The target is a limonene-1,2-epoxide hydrolase domain-containing protein from Pseudomonadota.

Target sequence: MPGPLDEALAFFRESSGSRDDMLSAMERRFTADTRWENVGVATTVGIDQARQFVEGFLGRIPFERCAVVVHHAAAAGNVVLTERSDIFYGPDGQEMLSLRLMGALEMDGPHIVAWRDYFDTSGF

Starting minibinder sequence: DDDDDEDERRRRRIRRELFQEANPLWLALFERLAADPGNEELKAEIEAVEDLMVALVMAAIASR

Modelled complex:
């Protein structure tokens, strides 16, 4: 059985790419109760709200892909802490947005119980 | 230059405050739509709030 660190890193690899890649990874890993928080911005509970956030809100932003770059990761039991860069690219390959962030992913086997991302919102 | 910096800080603060007010409304409208999934007025309200949130994000991106 893969441990929490391996499952979290797999999720970030799976979600890197198009909006559809992101949704597919979430469909596999989120449960009906998963709390996904972009701290200071939005919180969703469960895969249905997460899907609406990605399709509704993010779908109106004209990015073509997101590159998820994990700089460092460590597990403390079932909680995986990461330092990442999430880089959003537009249709012409231009970088639209780059978020340097710290995240916490609470795992239950292959599933995500909670996911919190902390990033600088002062420019937002 | 100092006036430009203060204007930019004020614009960022206003955008952040507007987004923070819009997001809970957006979530509440989705909950209401889940209970009434054929409600076209709720769908239109959701789209309007999404338009605002997107405009705020696009303005923040443009200011970088």
């Amino acid at each position: 059985m893969p441990g929490p660190l391996d499952e979290a890193l797999a999720f970030f690899r799976e979600s890197s790419g198009s909006r559809d890649d992101m949704l597919s990874a979430m469909e596999r890993r989120f449960t009906a109760d998963t709390r996904w928080e972009n701290v200071g911005v939005a919180t969703t509970v469960g895969i249905d709200q997460a899907r609406q956030f990605v399709e509704g809100f993010l779908g109106r932003i004209p990015f073509e892909r997101c590159a998820v770059v994990v700089h460092h990761a460590a597990a403390a039991g079932n909680v995986v802490l990461t330092e990442r860069s999430d880089i959003f690219y537009g249709p012409d390959g231009q970088e639209m947005l780059s978020l340097r962030l710290m995240g916490a992913l609470e795992m239950d086997g292959p599933h995500i119980v909670a996911w919190r991302d902390y990033f600088d919102t002062s420019g937002f | 230059d100092d006036d430009d910096d203060e204007d930019e800080r004020r614009r960022r603060r206003i955008r952040r405050e507007l987004f923070q007010e819009a997001n809970p409304l957006w979530l509440a409208l989705f909950e209401r739509l889940a209970a009434d999934p054929g409600n076209e007025e709720l769908k239109a309200e959701i789209e309007a709030v999404e338009d605002l949130m997107v405009a705020l994000v696009m303005a923040a991106i443009a200011s970088r």

All structures and outcomes here are computed predictions, with nothing measured in a lab.

Problem. The starting design has no reliable placement on the target, so the contacts of its helix 1 residue Asn23 are unknown. What happens to binding when it carries N23H?

Solution. Binding probably improves. His23 rests against target Ala42 and Phe53 and hydrogen-bonds to the Thr43 backbone, suggesting that a polar ring suits this spot. This mutant becomes the parent, the design that mutations are made from and compared with until one beats it.

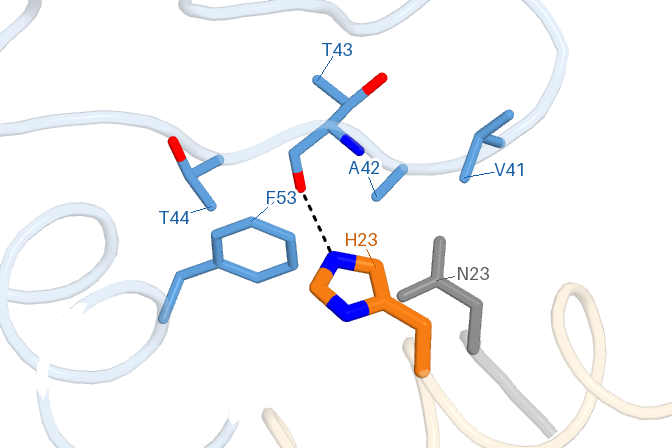
N23H near target Ala42, Thr43 and Phe53, with the old side chain gray, the new orange and target residues blue. Only one of the repeated predictions is pictured each time, with dashes for its possible hydrogen bonds; the text counts only contacts that most of the models share.

Problem. D1M/I46V changes the binder's first residue and a helix 2 isoleucine, neither in steady contact with the target. Is binding stronger or weaker?

Solution. Weaker, by prediction. The binder's placement becomes uncertain, which the contacts do not explain, and neither mutation can be blamed alone.

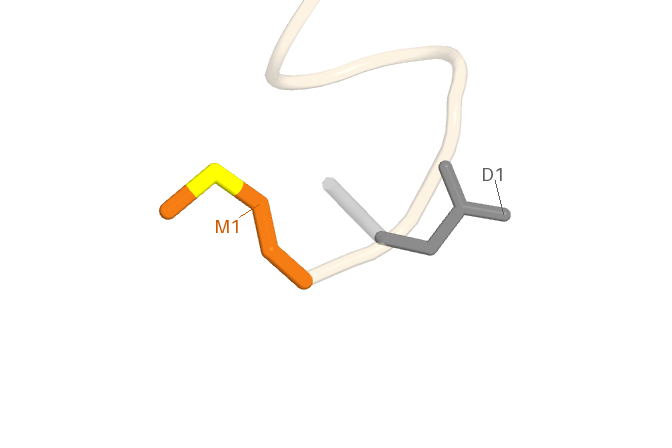
D1M, with no target residue close enough to draw.

Problem. The binder's terminal Arg64 lies against target Leu97. Could you check whether R64E gives the target a stronger partner than the parent?

Solution. No, a weaker one is predicted, without a dependable pose. Glutamate is shorter and oppositely charged, and may cover the leucine poorly.

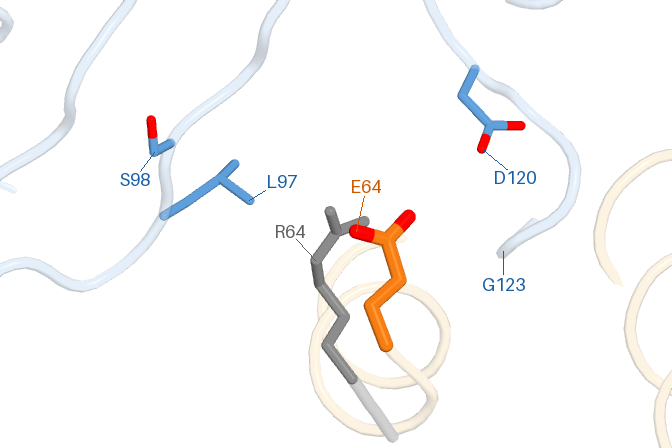
R64E near target Leu97 and Ser98.

Problem. Binder Arg15, in helix 1, grazes target Gly123 and Phe124, while binder Arg64 meets target Leu97. Is binding preserved, improved or reduced following R15V/R64K?

Solution. Predicted binding is reduced, and no clear pose emerges. Lysine keeps the positive charge, but arginine's reach could matter at either position.

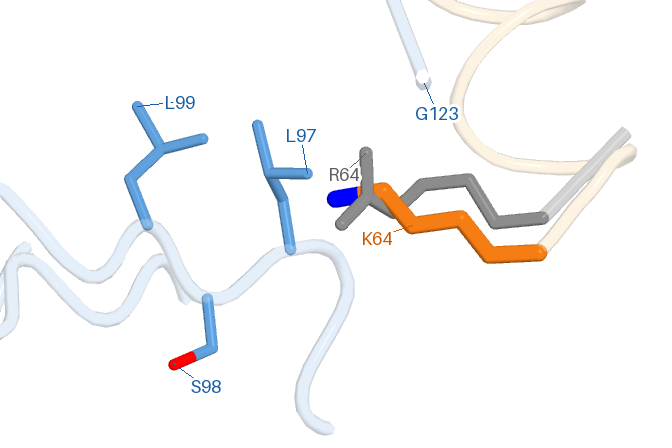
R64K near target Leu97 and Ser98.

Problem. Binder His23 touches target Ala42, Thr43 and Phe53. What happens to binding with H23Q?

Solution. Binding probably deteriorates, and the placement becomes doubtful. Glutamine can hydrogen-bond, but presumably cannot pack like the flat ring.

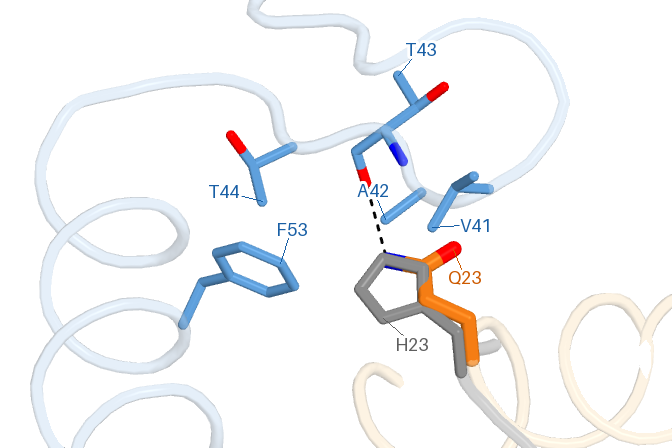
H23Q near target Ala42, Thr43 and Phe53.

Problem. H23D replaces the same histidine, which bonds to the target's Thr43 backbone. Pick the word for this mutant's binding: stronger or weaker?

Solution. Far weaker, in a prediction with no settled pose. A short, charged side chain is likely costly beside backbone carbonyls and nonpolar target Phe53.

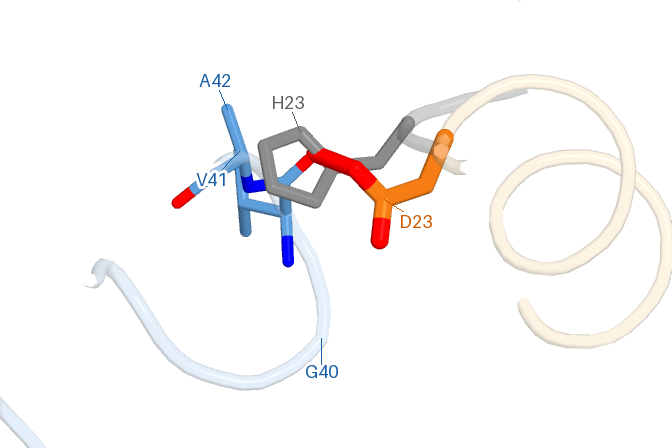
H23D near target Gly40, Val41 and Ala42, with the old binder laid onto the new pose.

Problem. Binder Arg12, in helix 1, hydrogen-bonds to the target's Ser122 backbone and touches Gly123. Does R12Y make a stronger partner?

Solution. No, probably a weaker one, with uncertain docking. Tyrosine's rigid ring may not reach this loop's backbone as flexible arginine does.

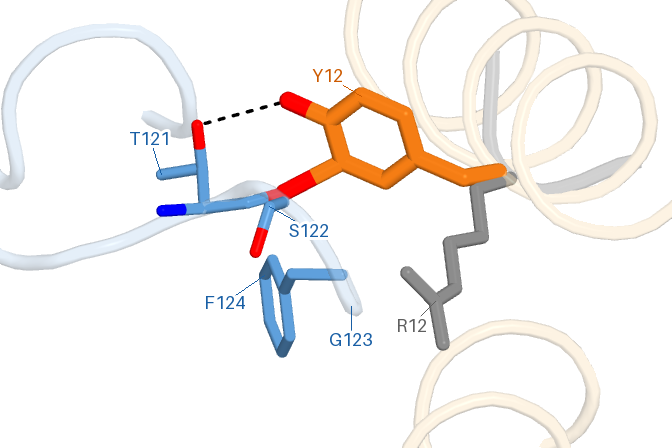
R12Y near target Ser122 and Gly123.

Problem. Binder Leu27, in helix 1, leans on target Gln49. Does L27N preserve, improve or reduce binding?

Solution. It reduces modelled binding and leaves the pose unresolved. Asparagine offers less nonpolar surface and favors helices less, and either could contribute.

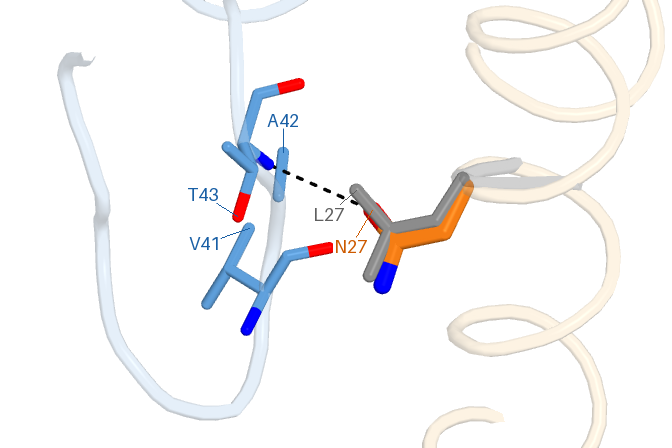
L27N near target Val41, Ala42 and Thr43, with the old binder laid onto the new pose.

Problem. Binder Phe19, in helix 1, sits among target Val41, Phe57 and Phe124. What happens to binding with F19L?

Solution. Binding probably deteriorates, with no convincing pose. Leucine is hydrophobic too, but may be too small to bridge these residues.

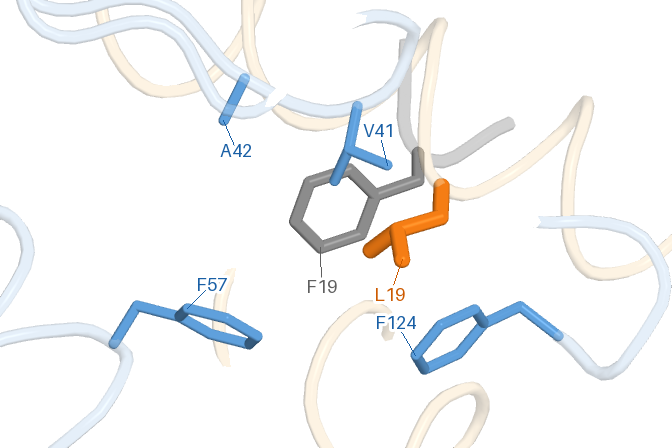
F19L near target Val41, Phe57 and Phe124.

Problem. F19V puts valine where the binder's ring meets that same hydrophobic cluster. Is binding stronger or weaker?

Solution. Far weaker, as computed, and the binder cannot be placed reliably. Valine likely leaves a larger gap than leucine, and its branching suits a helix poorly.

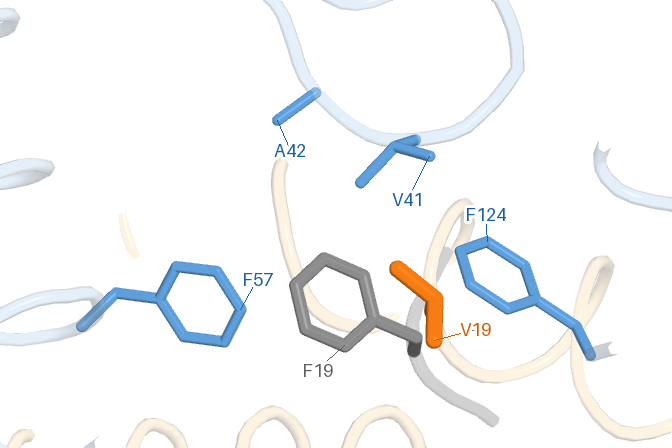
F19V near target Val41, Phe57 and Phe124.

Problem. Binder Ala34, late in helix 1, makes no lasting target contact. Would A34K give the target a stronger partner?

Solution. Yes, a stronger one is predicted. Lys34 forms a salt bridge with target Asp48, plausibly securing this end of the helix. Binder Phe30 gains contact with target Asp48 and Gln49, and binder Glu50 hydrogen-bonds to target Gln52, though binder Trp26 leaves target Phe57. A34K joins the parent.

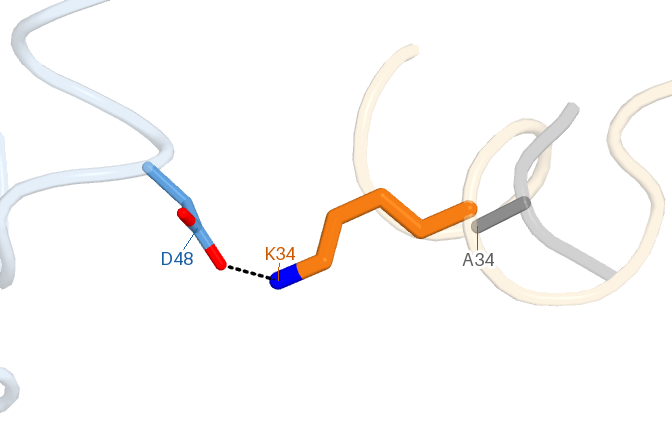
A34K near target Asp48.

Problem. H23N restores asparagine where binder His23 meets target Ala42, Thr43 and Phe53. Is binding preserved, improved or reduced?

Solution. Reduced, by prediction. Asn23 keeps the Ala42 contact and backbone bond but misses Phe53, while binder Gln20 gains packing against target Gly40. Histidine's advantage therefore seems to lie in reaching Phe53.

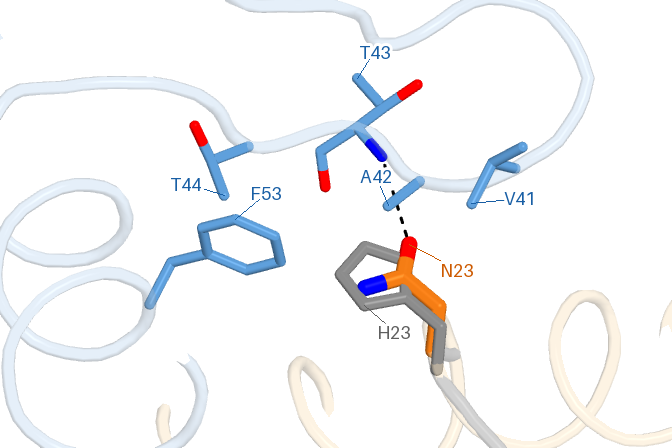
H23N near target Ala42, Thr43 and Phe53.

Problem. In the parent with Lys34, Phe19 still contacts target Val41, Phe57 and Phe124. What does F19L do to binding now?

Solution. Binding probably deteriorates sharply, and the pose becomes uncertain. The added salt bridge apparently cannot compensate for losing the aromatic ring.

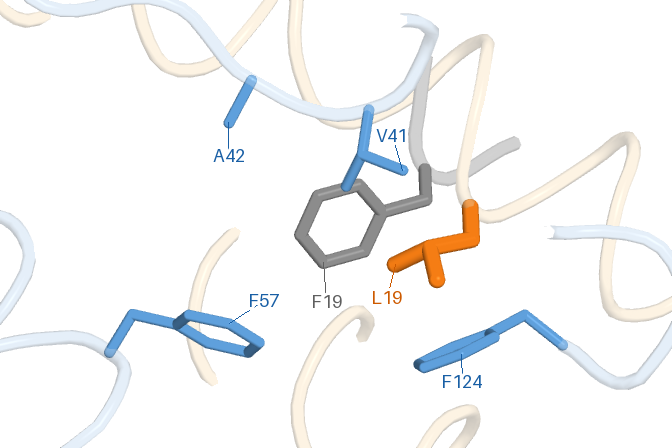
F19L beside target Val41, Phe57 and Phe124.

Problem. In binder helix 2, Ile46 brushes target Gln52, and Val54 presses against target Phe57, Arg60 and Ile61. Is binding stronger or weaker with I46V/V54A?

Solution. Far stronger, the prediction says. Both positions keep their contacts, and binder Lys34, Glu47 and Glu50 gain packing against target Asp48, Arg60 and Phe57, respectively. Alanine may let the helix settle closer, but neither mutation is tested alone. Both enter the parent.

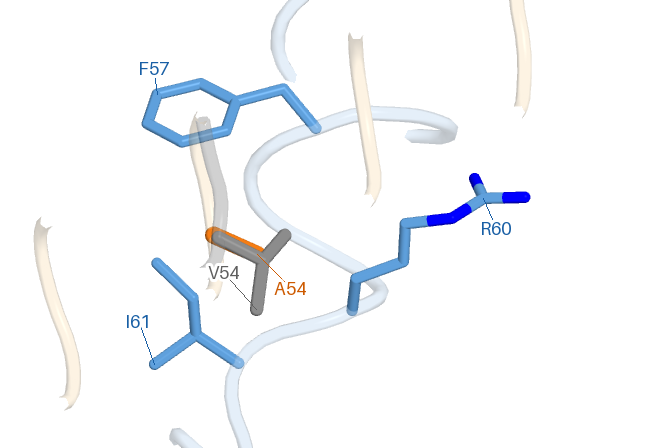
V54A near target Phe57, Arg60 and Ile61.

Problem. Binder Phe30, in helix 1, lies across target Asp48, Gln49 and Gln52. Could you check whether F30L makes a stronger partner?

Solution. No, a much weaker one is expected. Leu30 retains only Gln52, and binder Lys34, Ala54 and Ile61 lose packing against target Asp48, Ile61 and Phe63, respectively. The broad ring seems to help seat both binder helices.

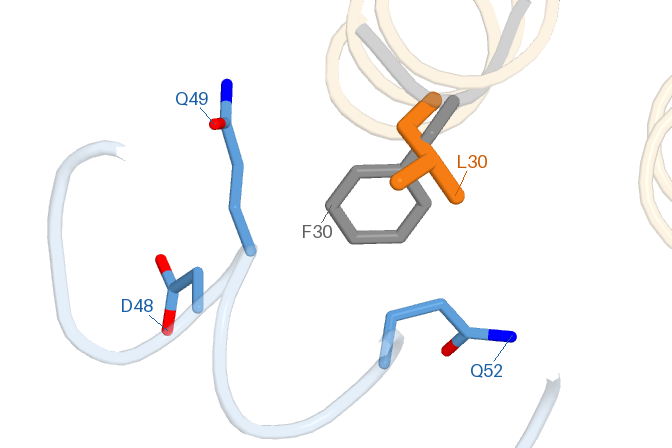
F30L near target Asp48, Gln49 and Gln52.

Problem. In binder helix 2, Glu50 and Asp51 form salt bridges with target Arg60. Glu50 also contacts target Gln52, Gly56 and Phe57, while binder Ala54 meets target Phe57, Arg60 and Ile61. Is binding preserved, improved or reduced following E50A/D51Y/A54L?

Solution. Predicted binding is greatly reduced, with no trustworthy pose. Losing both acids or adding bulk could be responsible, and the effects cannot be separated.

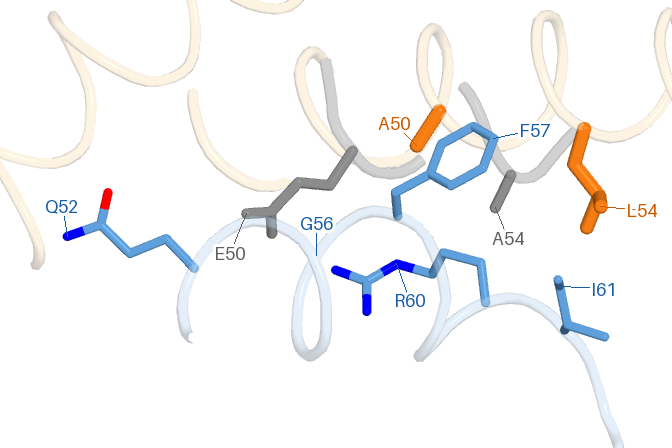
E50A/A54L near target Gln52, Phe57, Arg60 and Ile61.

Problem. In binder helix 1, Gln20 hydrogen-bonds to the target's Gly40 backbone, while Asp4 and Pro24 lack steady target contacts. What happens to binding with D4T/Q20I/P24E?

Solution. Binding probably improves. Ile20 trades the hydrogen bond for packing against target Val41, and Thr4 and Glu24 gain no steady contacts. Binder Arg15 now engages target Phe124, and binder Trp26 meets target Gln49. Hydrophobic contact may help, as may removing a helical proline, but no mutation is isolated. All three enter the parent.

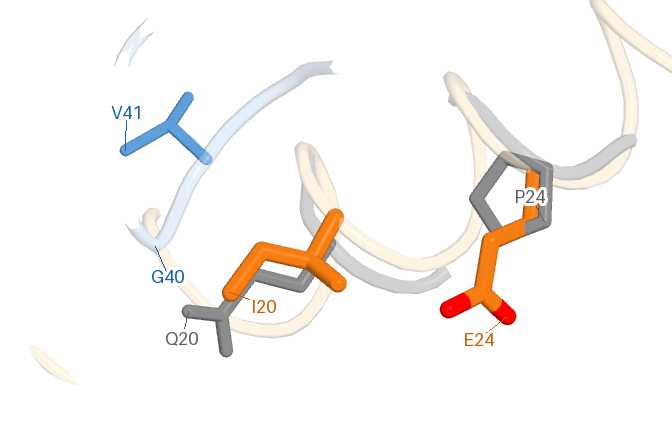
Q20I/P24E near target Gly40 and Val41.

Problem. Binder Ile20 touches target Val41, and binder Glu50 bonds to target Gln52 and Arg60. Is binding stronger or weaker with I20T/E50L?

Solution. Weaker, as modelled. Thr20 only skims the target, and Leu50 keeps its packing but loses both polar bonds. Binder Arg16 and Glu47 gain bonds to target Thr121 and Arg60, but packing against target Phe124 and Gln49 thins. Either mutation could explain the decline.

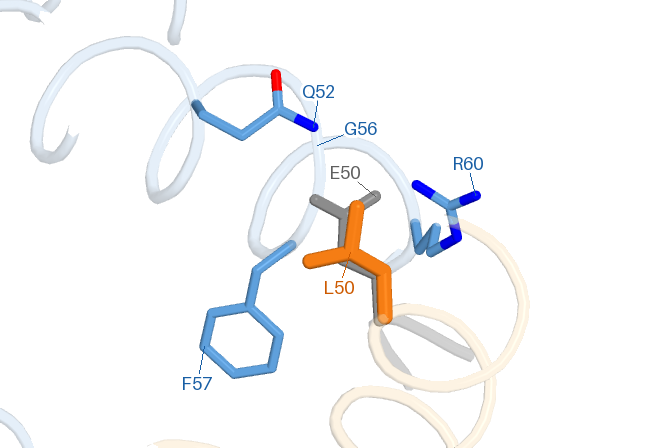
E50L near target Gln52, Gly56, Phe57 and Arg60.

Problem. Binder Glu31, in helix 1, hydrogen-bonds to target Gln49. Does E31A give the target a stronger partner?

Solution. No, an equivalent one is predicted. The bond disappears while binder Val57 gains contact with target Phe124, so its loss seems minor or offset. The parent keeps Glu31.

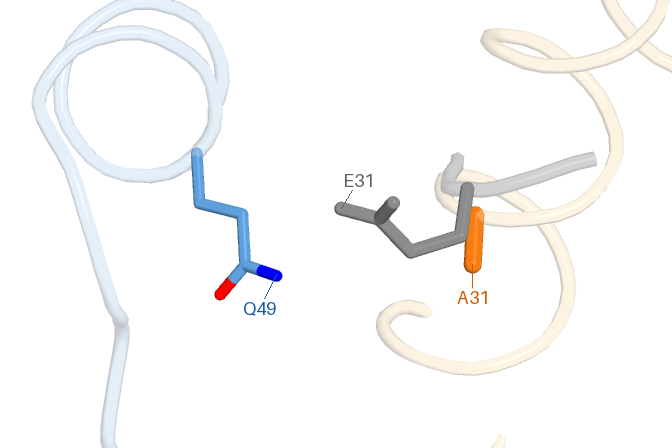
E31A near target Gln49.

The best design carries D4T/Q20I/N23H/P24E/A34K/I46V/V54A. It has a confidently modelled interface and is predicted to bind far better than the start.

Final sequence: DDDTDEDERRRRRIRRELFIEAHELWLALFERLKADPGNEELKAEVEAVEDLMAALVMAAIASR

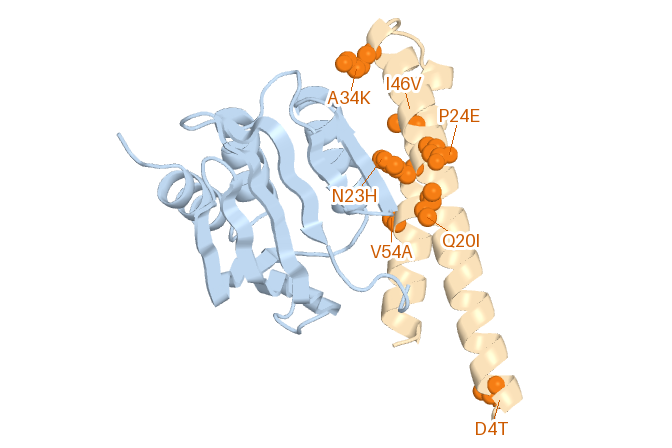
The final complex, with the target pale blue, the binder pale orange and side chains that differ from the start as orange spheres.

Against this target, the predictions favor rings along binder helix 1: Phe19 in the cluster of target Val41, Phe57 and Phe124, His23 between target Phe53 and the Thr43 backbone, and Phe30 across the target helix bearing Gln49. Long positive side chains flank them, with Arg12 reaching the target's terminal loop and Lys34 pairing with target Asp48. Binder Leu27 and Arg64 are also worth keeping.

On the less certain evidence of combined mutations, the predictions favor a hydrophobic residue at binder position 20, acids at 50 and 51 facing target Arg60, and a small side chain at 54. Binder Glu31 appears dispensable. They disfavor shrinking the phenylalanines at 19 and 30 or replacing the histidine at 23, especially with aspartate.